The target was the CAI-1 autoinducer sensor kinase/phosphatase CqsS from Bacteroidota, represented by the sequence: MENKRILIFDDDRHVLEIFTIVLEDMGHIVEQCQTSHDVLEKVERFQPDLILMDNWIPDIGGVAATQILKSNPQYRDIPVILVSANSDIEDLAATAKADGFLSKPFDLDSLEGIVNETFQDKIK

The starting design was a 65-residue minibinder with the sequence: NPIPPPNTPAGRRQRRRLIRRIIAVLRDFLARIAAEIARIGPGNMSIRLKQDLTFYSAILADLEQ

Here is the predicted structure of the unmutated complex.
Amino acid sequence: MENKRILIFDDDRHVLEIFTIVLEDMGHIVEQCQTSHDVLEKVERFQPDLILMDNWIPDIGGVAATQILKSNPQYRDIPVILVSANSDIEDLAATAKADGFLSKPFDLDSLEGIVNETFQDKIK
Amino acid sequence: NPIPPPNTPAGRRQRRRLIRRIIAVLRDFLARIAAEIARIGPGNMSIRLKQDLTFYSAILADLEQ
């Protein structure tokens, strides 16, 4: 498994800690963000291979933050997984043009699975 | 920094260590949530606190099986 760079946007420090524990155990490099007000700057600075975006991240929110990334030719190819407890998460992900979604609550296998599937689909 | 295959003895040991770390984090979070509920009263729980309680309880229950 290659070391990948994963950027997490979530204001819940407990969720951030759990994500970080799991993803670092998989061999990835993780950076945490608790707000979404300068999403492009954070993406440019960290150069992520995957973004986990909480729907309720403060400031502009996860849907809008994802839309900004996907509208920018420089960043739109970076996979974004939308994370939410909202029962409409599939529709929210479609509106955001996210590459996938993860429902809360999740088990560890689901988190590991979506991450692995995302990197496998990133051919070449 | 090798990641052992999951179906080997080394992979199962790595998985158990991971699960123990996460259980410890969850138990700490849930203890803090319980203390806050005791302080404010269960009828005064915010929507966010209710969701957090549901979240961390469900994950913990799954891991402790």
């Amino acid at each position: 498994m290659e070391n990948k760079r994963i950027l997490i946007f979530d204001d819940d420090r407990h969720v951030l800690e759990i994500f970080t524990i799991v993803l670092e155990d998989m061999g990835h490099i993780v950076e945490q963000c608790q707000t979404s007000h300068d999403v492009l700057e954070k993406v440019e600075r960290f150069q992520p291979d995957l973004i986990l975006m909480d729907n309720w991240i403060p400031d502009i929110g996860g849907v809008a933050a994802t839309q900004i990334l996907k509208s920018n030719p420089q960043y739109r190819d970076i996979p974004v997984i939308l994370v939410s407890a909202n029962s409409d998460i599939e529709d929210l992900a479609a509106t955001a043009k996210a590459d996938g979604f993860l429902s809360k609550p999740f088990d560890l296998d689901s988190l590991e699975g979506i991450v692995n599937e995302t990197f496998q689909d990133k051919i070449k | 920094n090798p990641i052992p295959p999951p179906n080997t003895p080394a992979g199962r040991r790595q998985r158990r260590r991971l699960i123990r770390r996460i259980i410890a984090v969850l138990r700490d979070f849930l203890a803090r949530i319980a203390a806050e509920i005791a302080r404010i009263g269960p009828g005064n729980m915010s929507i966010r606190l209710k969701q957090d309680l549901t979240f961390y309880s469900a994950i913990l229950a799954d891991l402790e099986q």

The site on the target centered on a hydrophobic patch formed by the helical residues Val15, Ile18, Ile21, Val22 and Leu108. Asp11, Asp12 and His14 lay at one end, Asp25, Asp109 and Glu112 at the other, and the loop from Lys104 to Asp107 ran alongside. The binder met this surface with two helices. All structures and effects described here were computational predictions, and none was confirmed by experiment. Each variant was compared with its parent sequence, the best design at that point.

## Variant 1: Phe29Leu/Leu63Phe

Introducing Phe29Leu/Leu63Phe into the binder decreased its predicted affinity. In the parent, Phe29 on helix 1 lay against the target's His14, and Leu63 on helix 2 against the target's Leu108. The variant could not be placed reliably on the target, and the loss could not be assigned to either mutation.

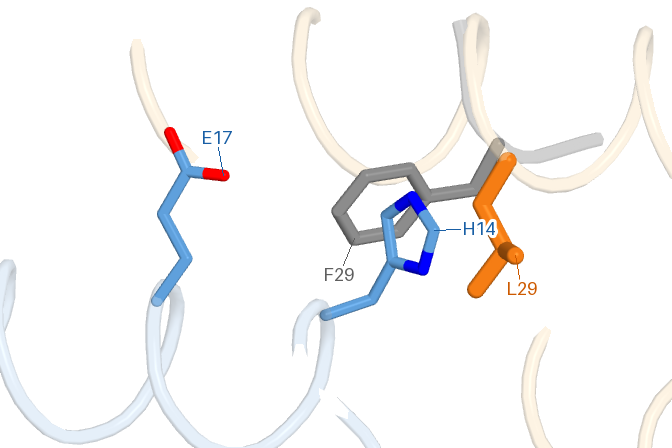
Phe29Leu, with the old side chain in gray, the new one in orange, and the target's His14 and Glu17 in blue. Only one of the repeated predictions is pictured each time, with dashes for its possible hydrogen bonds; the text counts only contacts that most of the models share.

## Variant 2: Tyr56Arg

Tyr56Arg produced weaker predicted binding. Tyr56, on helix 2, had hydrogen-bonded to the target's Asp12 while resting on its Val15 and Ile18. No dependable arrangement emerged for the variant, but a flexible, charged arginine was probably a poor substitute for a ring that served both polar and nonpolar neighbors.

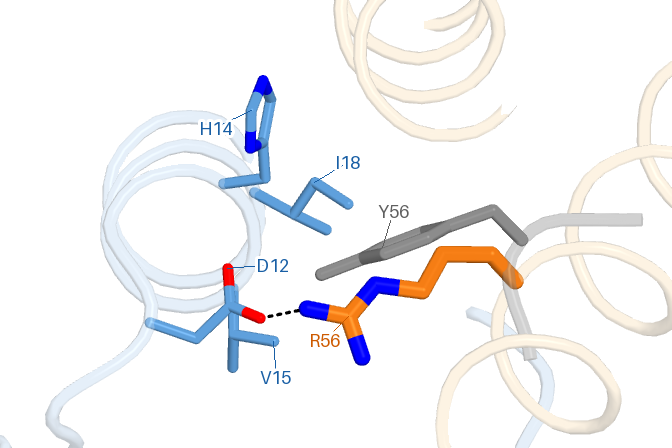
Tyr56Arg beside the target's Asp12, His14, Val15 and Ile18.

## Variant 3: Gln14Met/Arg32Leu

When Gln14Met/Arg32Leu was modeled, the stability of the complex was essentially unaffected. On helix 1, Met14 gave up the glutamine's hydrogen bond to the target's Asp25 and only grazed that residue. Leu32 brushed the target's His14, where Arg32 had made no lasting contact. Neither nonpolar replacement found much to cover, and the parent was retained.

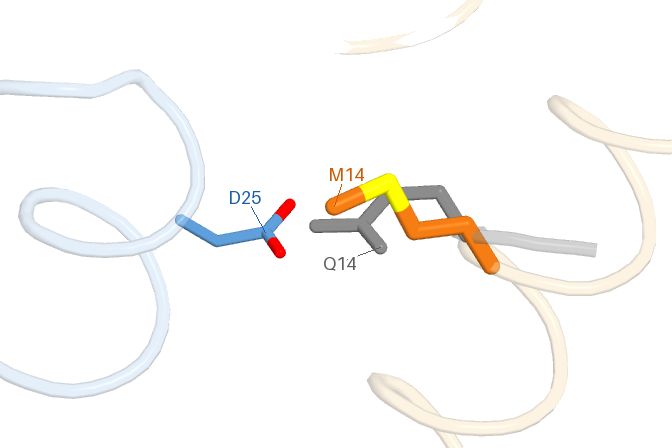
Gln14Met near the target's Asp25.

## Variant 4: Phe55Gln/Leu63Met

For the Phe55Gln/Leu63Met variant, predicted affinity stayed level with the parent. On helix 2, Gln55 kept the phenylalanine's contact with the target's Pro105 but not with its Lys104, and binder Ala58 left that proline. Met63 preserved the packing against the target's Leu108, which binder Arg15 now also reached. Gains may have offset losses, and neither mutation was kept.

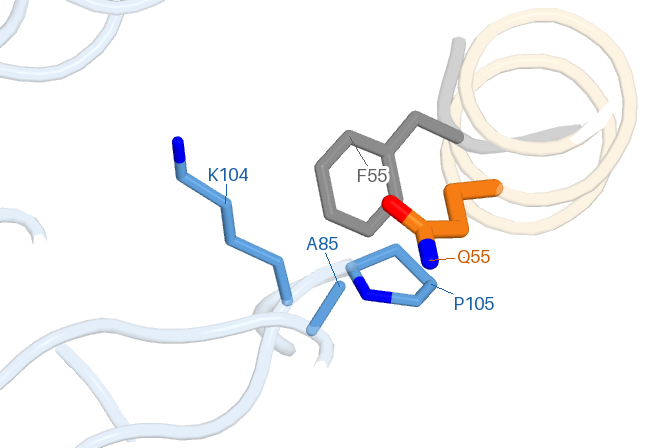
Phe55Gln with the target's Ala85, Lys104 and Pro105.

## Variant 5: Ile3Tyr/Val25His

Introducing Ile3Tyr/Val25His lowered the binder's computed affinity. Ile3, in the N-terminal loop, had touched the target's Met26, and Val25, on helix 1, the target's Glu17. Both mutations replaced aliphatic side chains with larger, more polar rings, but the variant's binding geometry was too uncertain to show which was poorly accommodated.

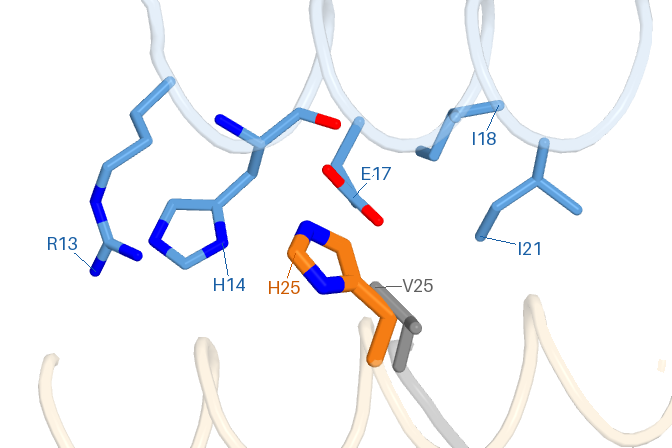
Val25His among the target's His14, Glu17, Ile18 and Ile21.

## Variant 6: Arg21Gly

The predicted result of Arg21Gly was weaker binding. Binder Arg21 had lain across the target's Ile21, and the variant had no well-defined position on the target. Glycine offers no side chain for packing and tends to destabilize helices, so either the lost contact or a looser helix 1 could have been responsible.

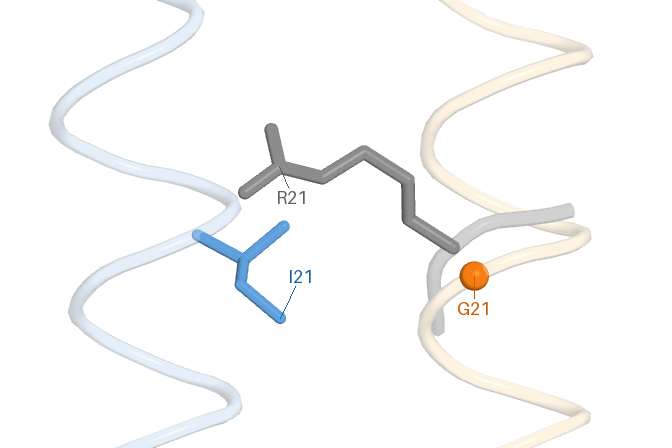
Arg21Gly opposite the target's Ile21.

## Variant 7: Leu18Pro

When Leu18Pro was modeled, the complex was about as stable as before. Pro18 still met the target's Ile21 and Asp25 but no longer its Val22. Binder Ile3, Gln14 and Arg15 also lost their respective packing, hydrogen bond and salt bridge with the target's Met26, Asp25 and Asp109. The contacts did not explain this tolerance of proline in helix 1, and leucine was retained.

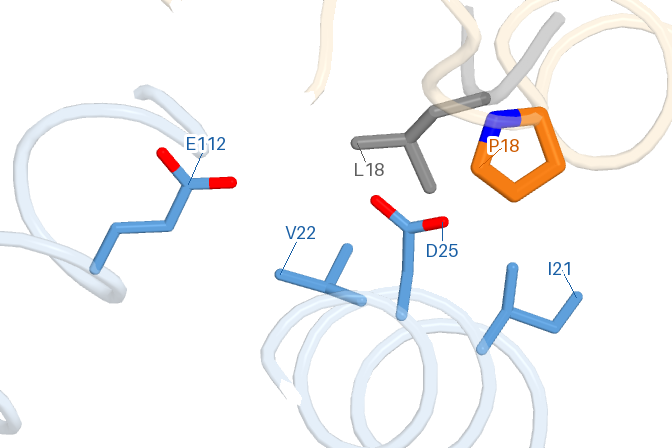
Leu18Pro with the target's Ile21, Val22, Asp25 and Glu112.

## Variant 8: Leu26Val

For the Leu26Val variant, computed affinity remained close to that of the parent, which was kept. Leu26, on helix 1, had packed against the target's Ile18, whereas the shorter valine scarcely reached it. This contact therefore appeared to contribute little.

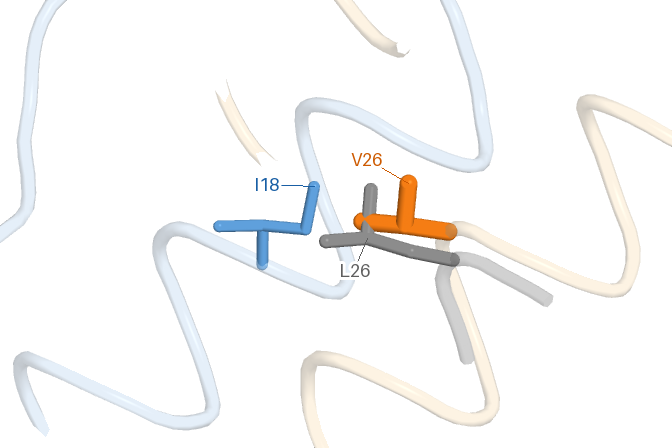
Leu26Val next to the target's Ile18.

## Variant 9: Phe29Lys

Introducing Phe29Lys into the binder greatly increased its predicted affinity. Lysine preserved the phenylalanine's packing against the target's His14 and added a salt bridge to its Asp12. Binder Asp28 gained a hydrogen bond to the same histidine and Gln51 reached the target's Ala85, although Gln14 stopped packing against the target's Asp25.

Lysine probably suited this acidic end of the site because its hydrocarbon stem could lie along the histidine while its amine met the carboxylate. This variant became the parent sequence.

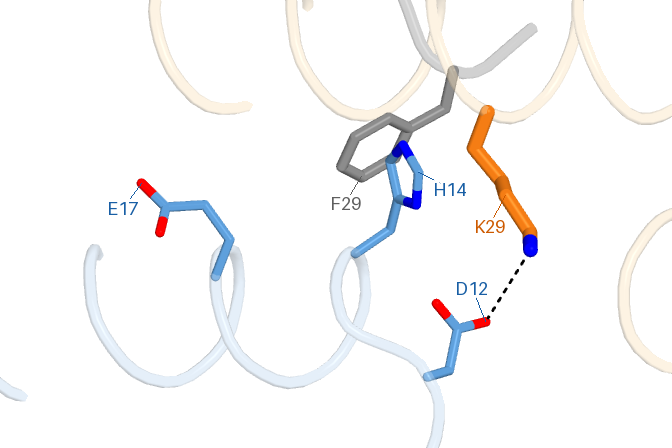
Phe29Lys with the target's Asp12, His14 and Glu17.

## Variant 10: Gln51Trp

Gln51Trp produced weaker binding in the prediction. On helix 2, tryptophan contacted the target's Ala85 just as glutamine had. The much larger side chain thus gained no new partner, although the contacts did not reveal why it fared worse.

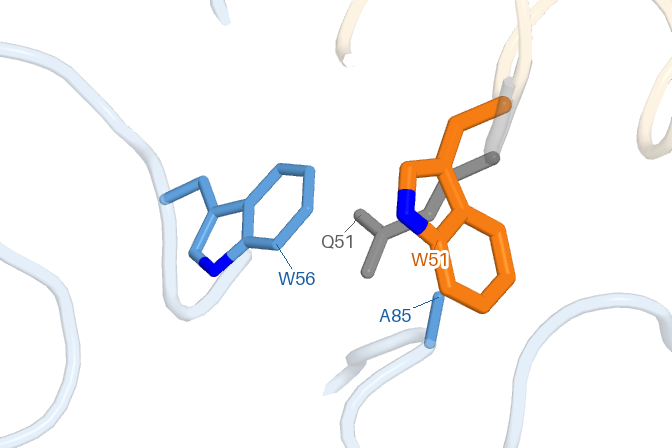
Gln51Trp near the target's Trp56 and Ala85.

## Variant 11: Ile3Leu/Phe55Tyr

When Ile3Leu/Phe55Tyr was modeled, the complex was destabilized. Leu3 touched the target's Asp25 as well as Met26, and Tyr55 added the target's Val15 to the existing contacts with Lys104, Pro105 and Phe106. Binder Gln51 lost its contact with the target's Ala85. Placing a hydroxyl near nonpolar surface may have been costly, but the two mutations were not separated.

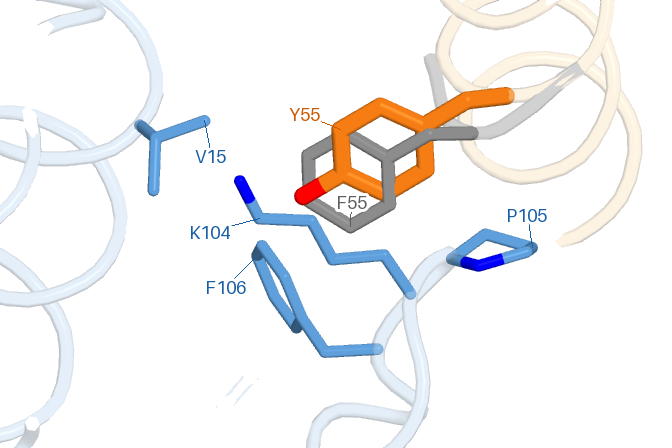
Phe55Tyr beside the target's Val15, Lys104, Pro105 and Phe106.

## Variant 12: Asp28Lys

For the Asp28Lys variant, predicted affinity fell relative to the parent. Asp28, on helix 1, had hydrogen-bonded to the target's His14, which lysine merely skimmed. Binder Tyr56 also exchanged a hydrogen bond to the backbone of the target's Val15 for packing against that residue. Despite the target's nearby acidic groups, this position seemed better served by a hydrogen-bond acceptor than by positive charge.

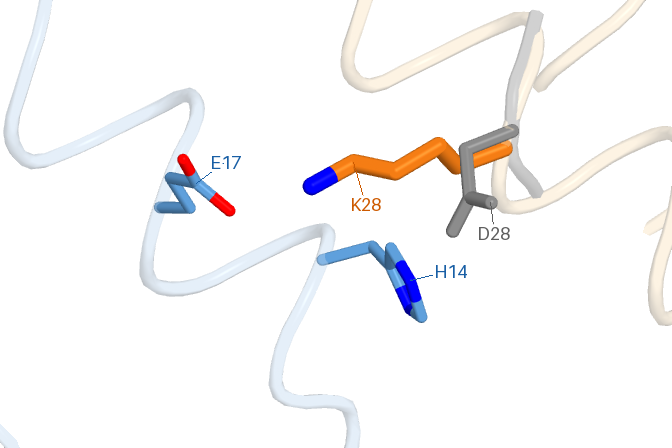
Asp28Lys with the target's His14 and Glu17.

## Variant 13: Ile59Phe

Introducing Ile59Phe raised the binder's computed affinity. Ile59, on helix 2, had made only marginal contact with the target's Phe106, whereas phenylalanine packed against its Ile18, Asp107 and Leu108. Binder Arg15 and Asp62 gained packing with the target's Leu108 and Asp107, respectively, and binder Ile22 shifted from the target's Ile21 to Val22. The larger ring plausibly filled space left between the hydrophobic patch and the adjoining loop. The mutation was carried forward with Phe29Lys.

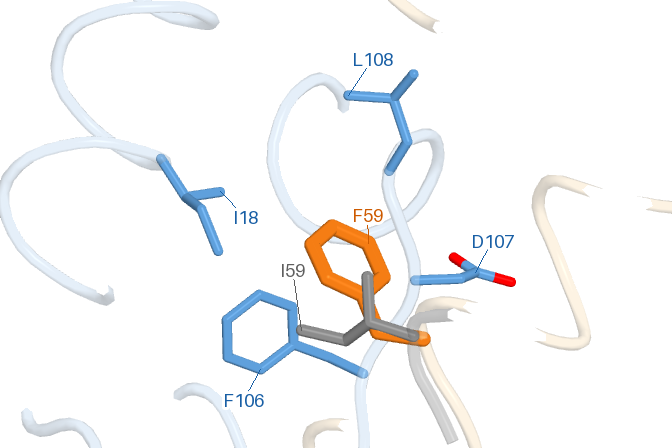
Ile59Phe among the target's Ile18, Phe106, Asp107 and Leu108.

## Variant 14: Leu18Tyr

Leu18Tyr produced much weaker predicted binding. Tyrosine kept the leucine's contacts with the target's Ile21 and Asp25, added its Val22 and Leu108, and hydrogen-bonded to its Glu112. However, binder Arg15 lost both its packing against the target's Leu108 and its salt bridge to Asp109, while binder Ile22 moved from the target's Val22 back to Ile21. The bulky ring may have won its contacts by displacing its neighbors.

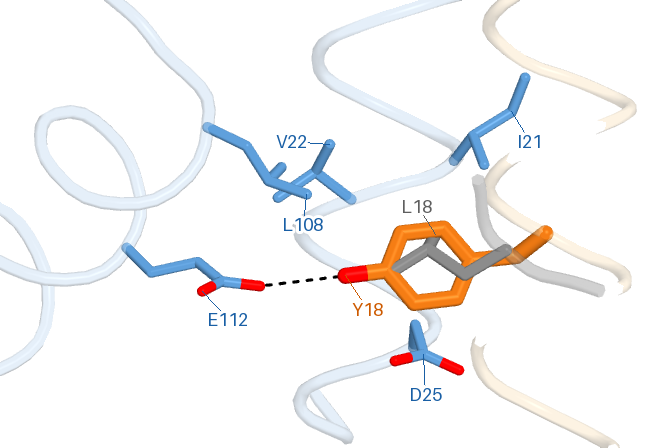
Leu18Tyr with the target's Ile21, Val22, Asp25, Leu108 and Glu112.

## Variant 15: Leu18Ile

When Leu18Ile was modeled, the stability of the complex hardly changed. Like leucine, isoleucine lay against the target's Ile21 and Asp25, consistent with their similar size and chemistry. Binder Ile22 again moved from the target's Val22 to Ile21, so that shift alone was unlikely to explain the tyrosine result. The parent was retained.

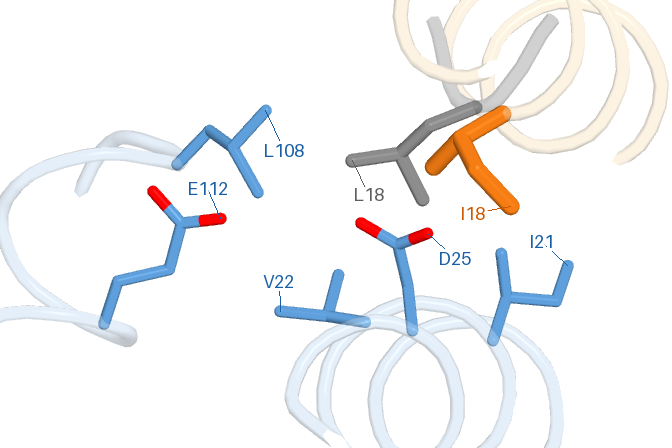
Leu18Ile facing the target's Ile21, Val22 and Asp25.

## Variant 16: Ile22Leu/Lys29Arg

For the Ile22Leu/Lys29Arg variant, expected affinity dropped below that of the parent. On helix 1, Leu22 kept the contacts with the target's Ile18, Val22 and Leu108 and added its Ile21. Arg29 still rested on the target's His14 but made no salt bridge to Asp12, and binder Val25 lost contact with that histidine. The missing bridge was a plausible cause, although neither mutation was examined alone.

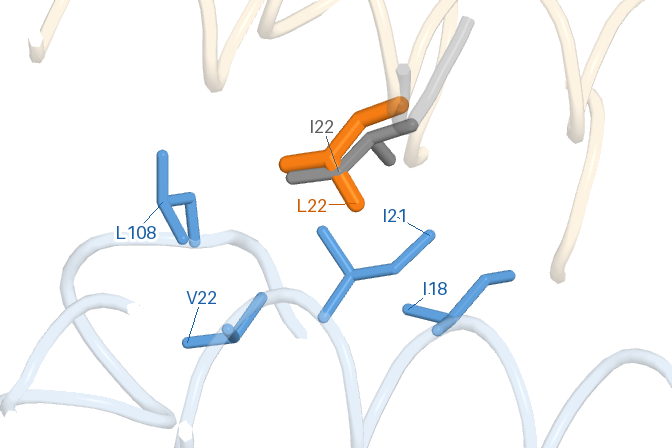
Ile22Leu among the target's Ile18, Ile21, Val22 and Leu108.

## Variant 17: Asp52Asn/Leu63Arg

Introducing Asp52Asn/Leu63Arg into helix 2 sharply decreased predicted affinity. Asn52 removed a negative charge near the target's Asp12 but found no stable partner. Arg63 only grazed the target's Asp107 and Leu108, giving up the leucine's packing on the latter, and binder Ile22, Gln51 and Phe59 each lost a contact. Since relieving repulsion would ordinarily help, a charge beside the hydrophobic patch was the likelier, though unproven, cause.

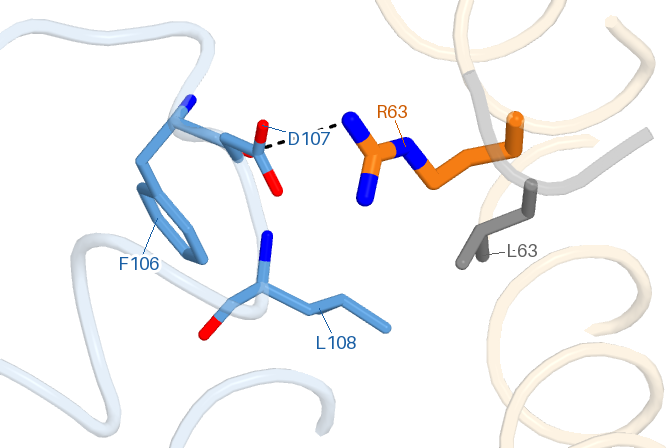
Leu63Arg near the target's Phe106, Asp107 and Leu108.

## Variant 18: Lys29Thr/Asp52Lys

The computed effect of Lys29Thr/Asp52Lys was weaker binding. The salt bridge to the target's Asp12 passed from binder position 29 to Lys52, which replaced a like charge. Thr29 packed against and hydrogen-bonded to the target's His14, while binder Val25 and Asp28 lost their interactions with it. A bridge from helix 2 apparently did not make up for disturbing the arrangement around Lys29.

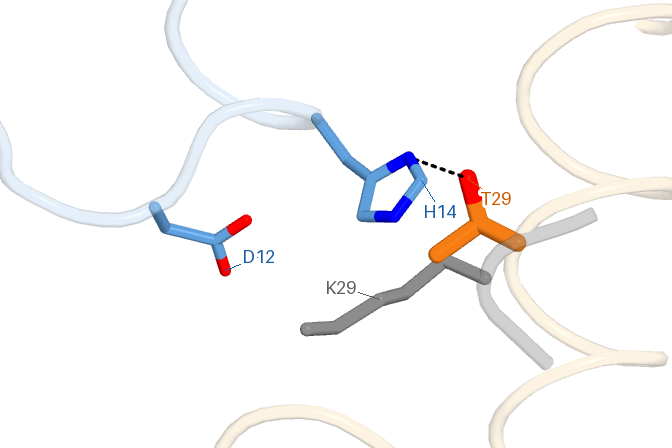
Lys29Thr beside the target's Asp12 and His14.

## Variant 19: Ile22Leu/Leu26Thr

When Ile22Leu/Leu26Thr was modeled, the complex was stabilized. Leu22 again added the target's Ile21 to its Ile18, Val22 and Leu108, while the smaller Thr26 largely withdrew from the target's Ile18. Binder Tyr56 now packed against that isoleucine, and Phe59 exchanged the target's Leu108 for Phe106.

Broader coverage by Leu22 was a reasonable explanation, since shortening residue 26 to valine had been neutral, but no variant isolated either mutation. Both were carried forward.

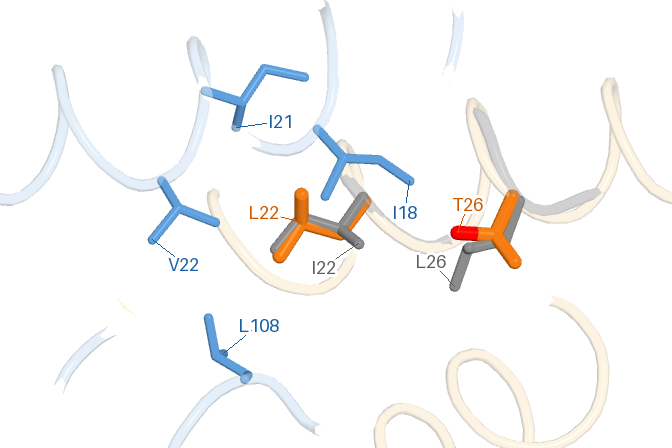
Ile22Leu/Leu26Thr with the target's Ile18, Ile21, Val22 and Leu108.

## The final design and the preferences of the site

The best design overall carried Ile22Leu/Leu26Thr/Phe29Lys/Ile59Phe and was predicted to bind far better than the starting design, with a confidently modeled interface. Its sequence was: NPIPPPNTPAGRRQRRRLIRRLIAVTRDKLARIAAEIARIGPGNMSIRLKQDLTFYSAFLADLEQ

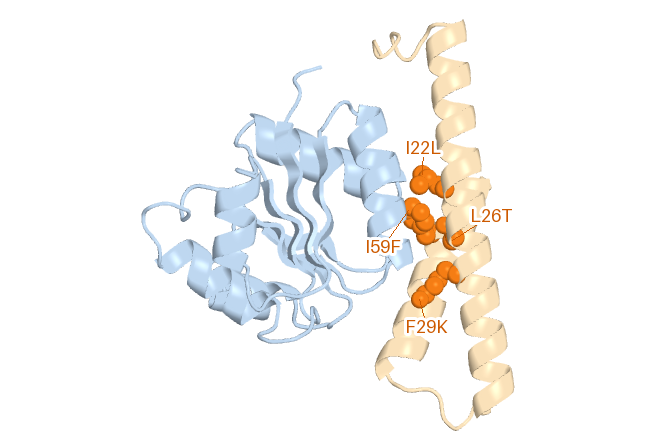
The final complex, with the target in pale blue, the binder in pale orange, and side chains that differ from the start as orange spheres.

Over the hydrophobic patch and adjoining loop, the predictions favored aliphatic side chains at binder positions 22 and 63 and aromatic rings at 55, 56 and 59. Leu22 spanned the patch, Phe55 covered the target's Lys104 to Phe106, and Phe59 linked the target's Ile18 to that loop. Tyr56 combined packing with a hydrogen bond to the target's Asp12. Position 18 suited a modest nonpolar residue, position 21 a side chain able to reach the target's Ile21, and position 26 tolerated shortening.

At the polar ends, the predictions favored precisely placed charges. Lys29, paired with the target's Asp12 and lying on its His14, gave the largest gain, with binder Asp28 hydrogen-bonding to the same histidine. Binder Arg48 paired with the target's Asp11, and Arg15 with its Asp109 and Glu112, although neither arginine was varied.

The predictions disfavored bulky rings at binder positions 18 and 51, glycine at 21, and positive charge at 28, 56 and probably 63. Additional contacts appeared most useful when they filled open space or met a complementary charge without displacing neighboring salt bridges and hydrogen bonds.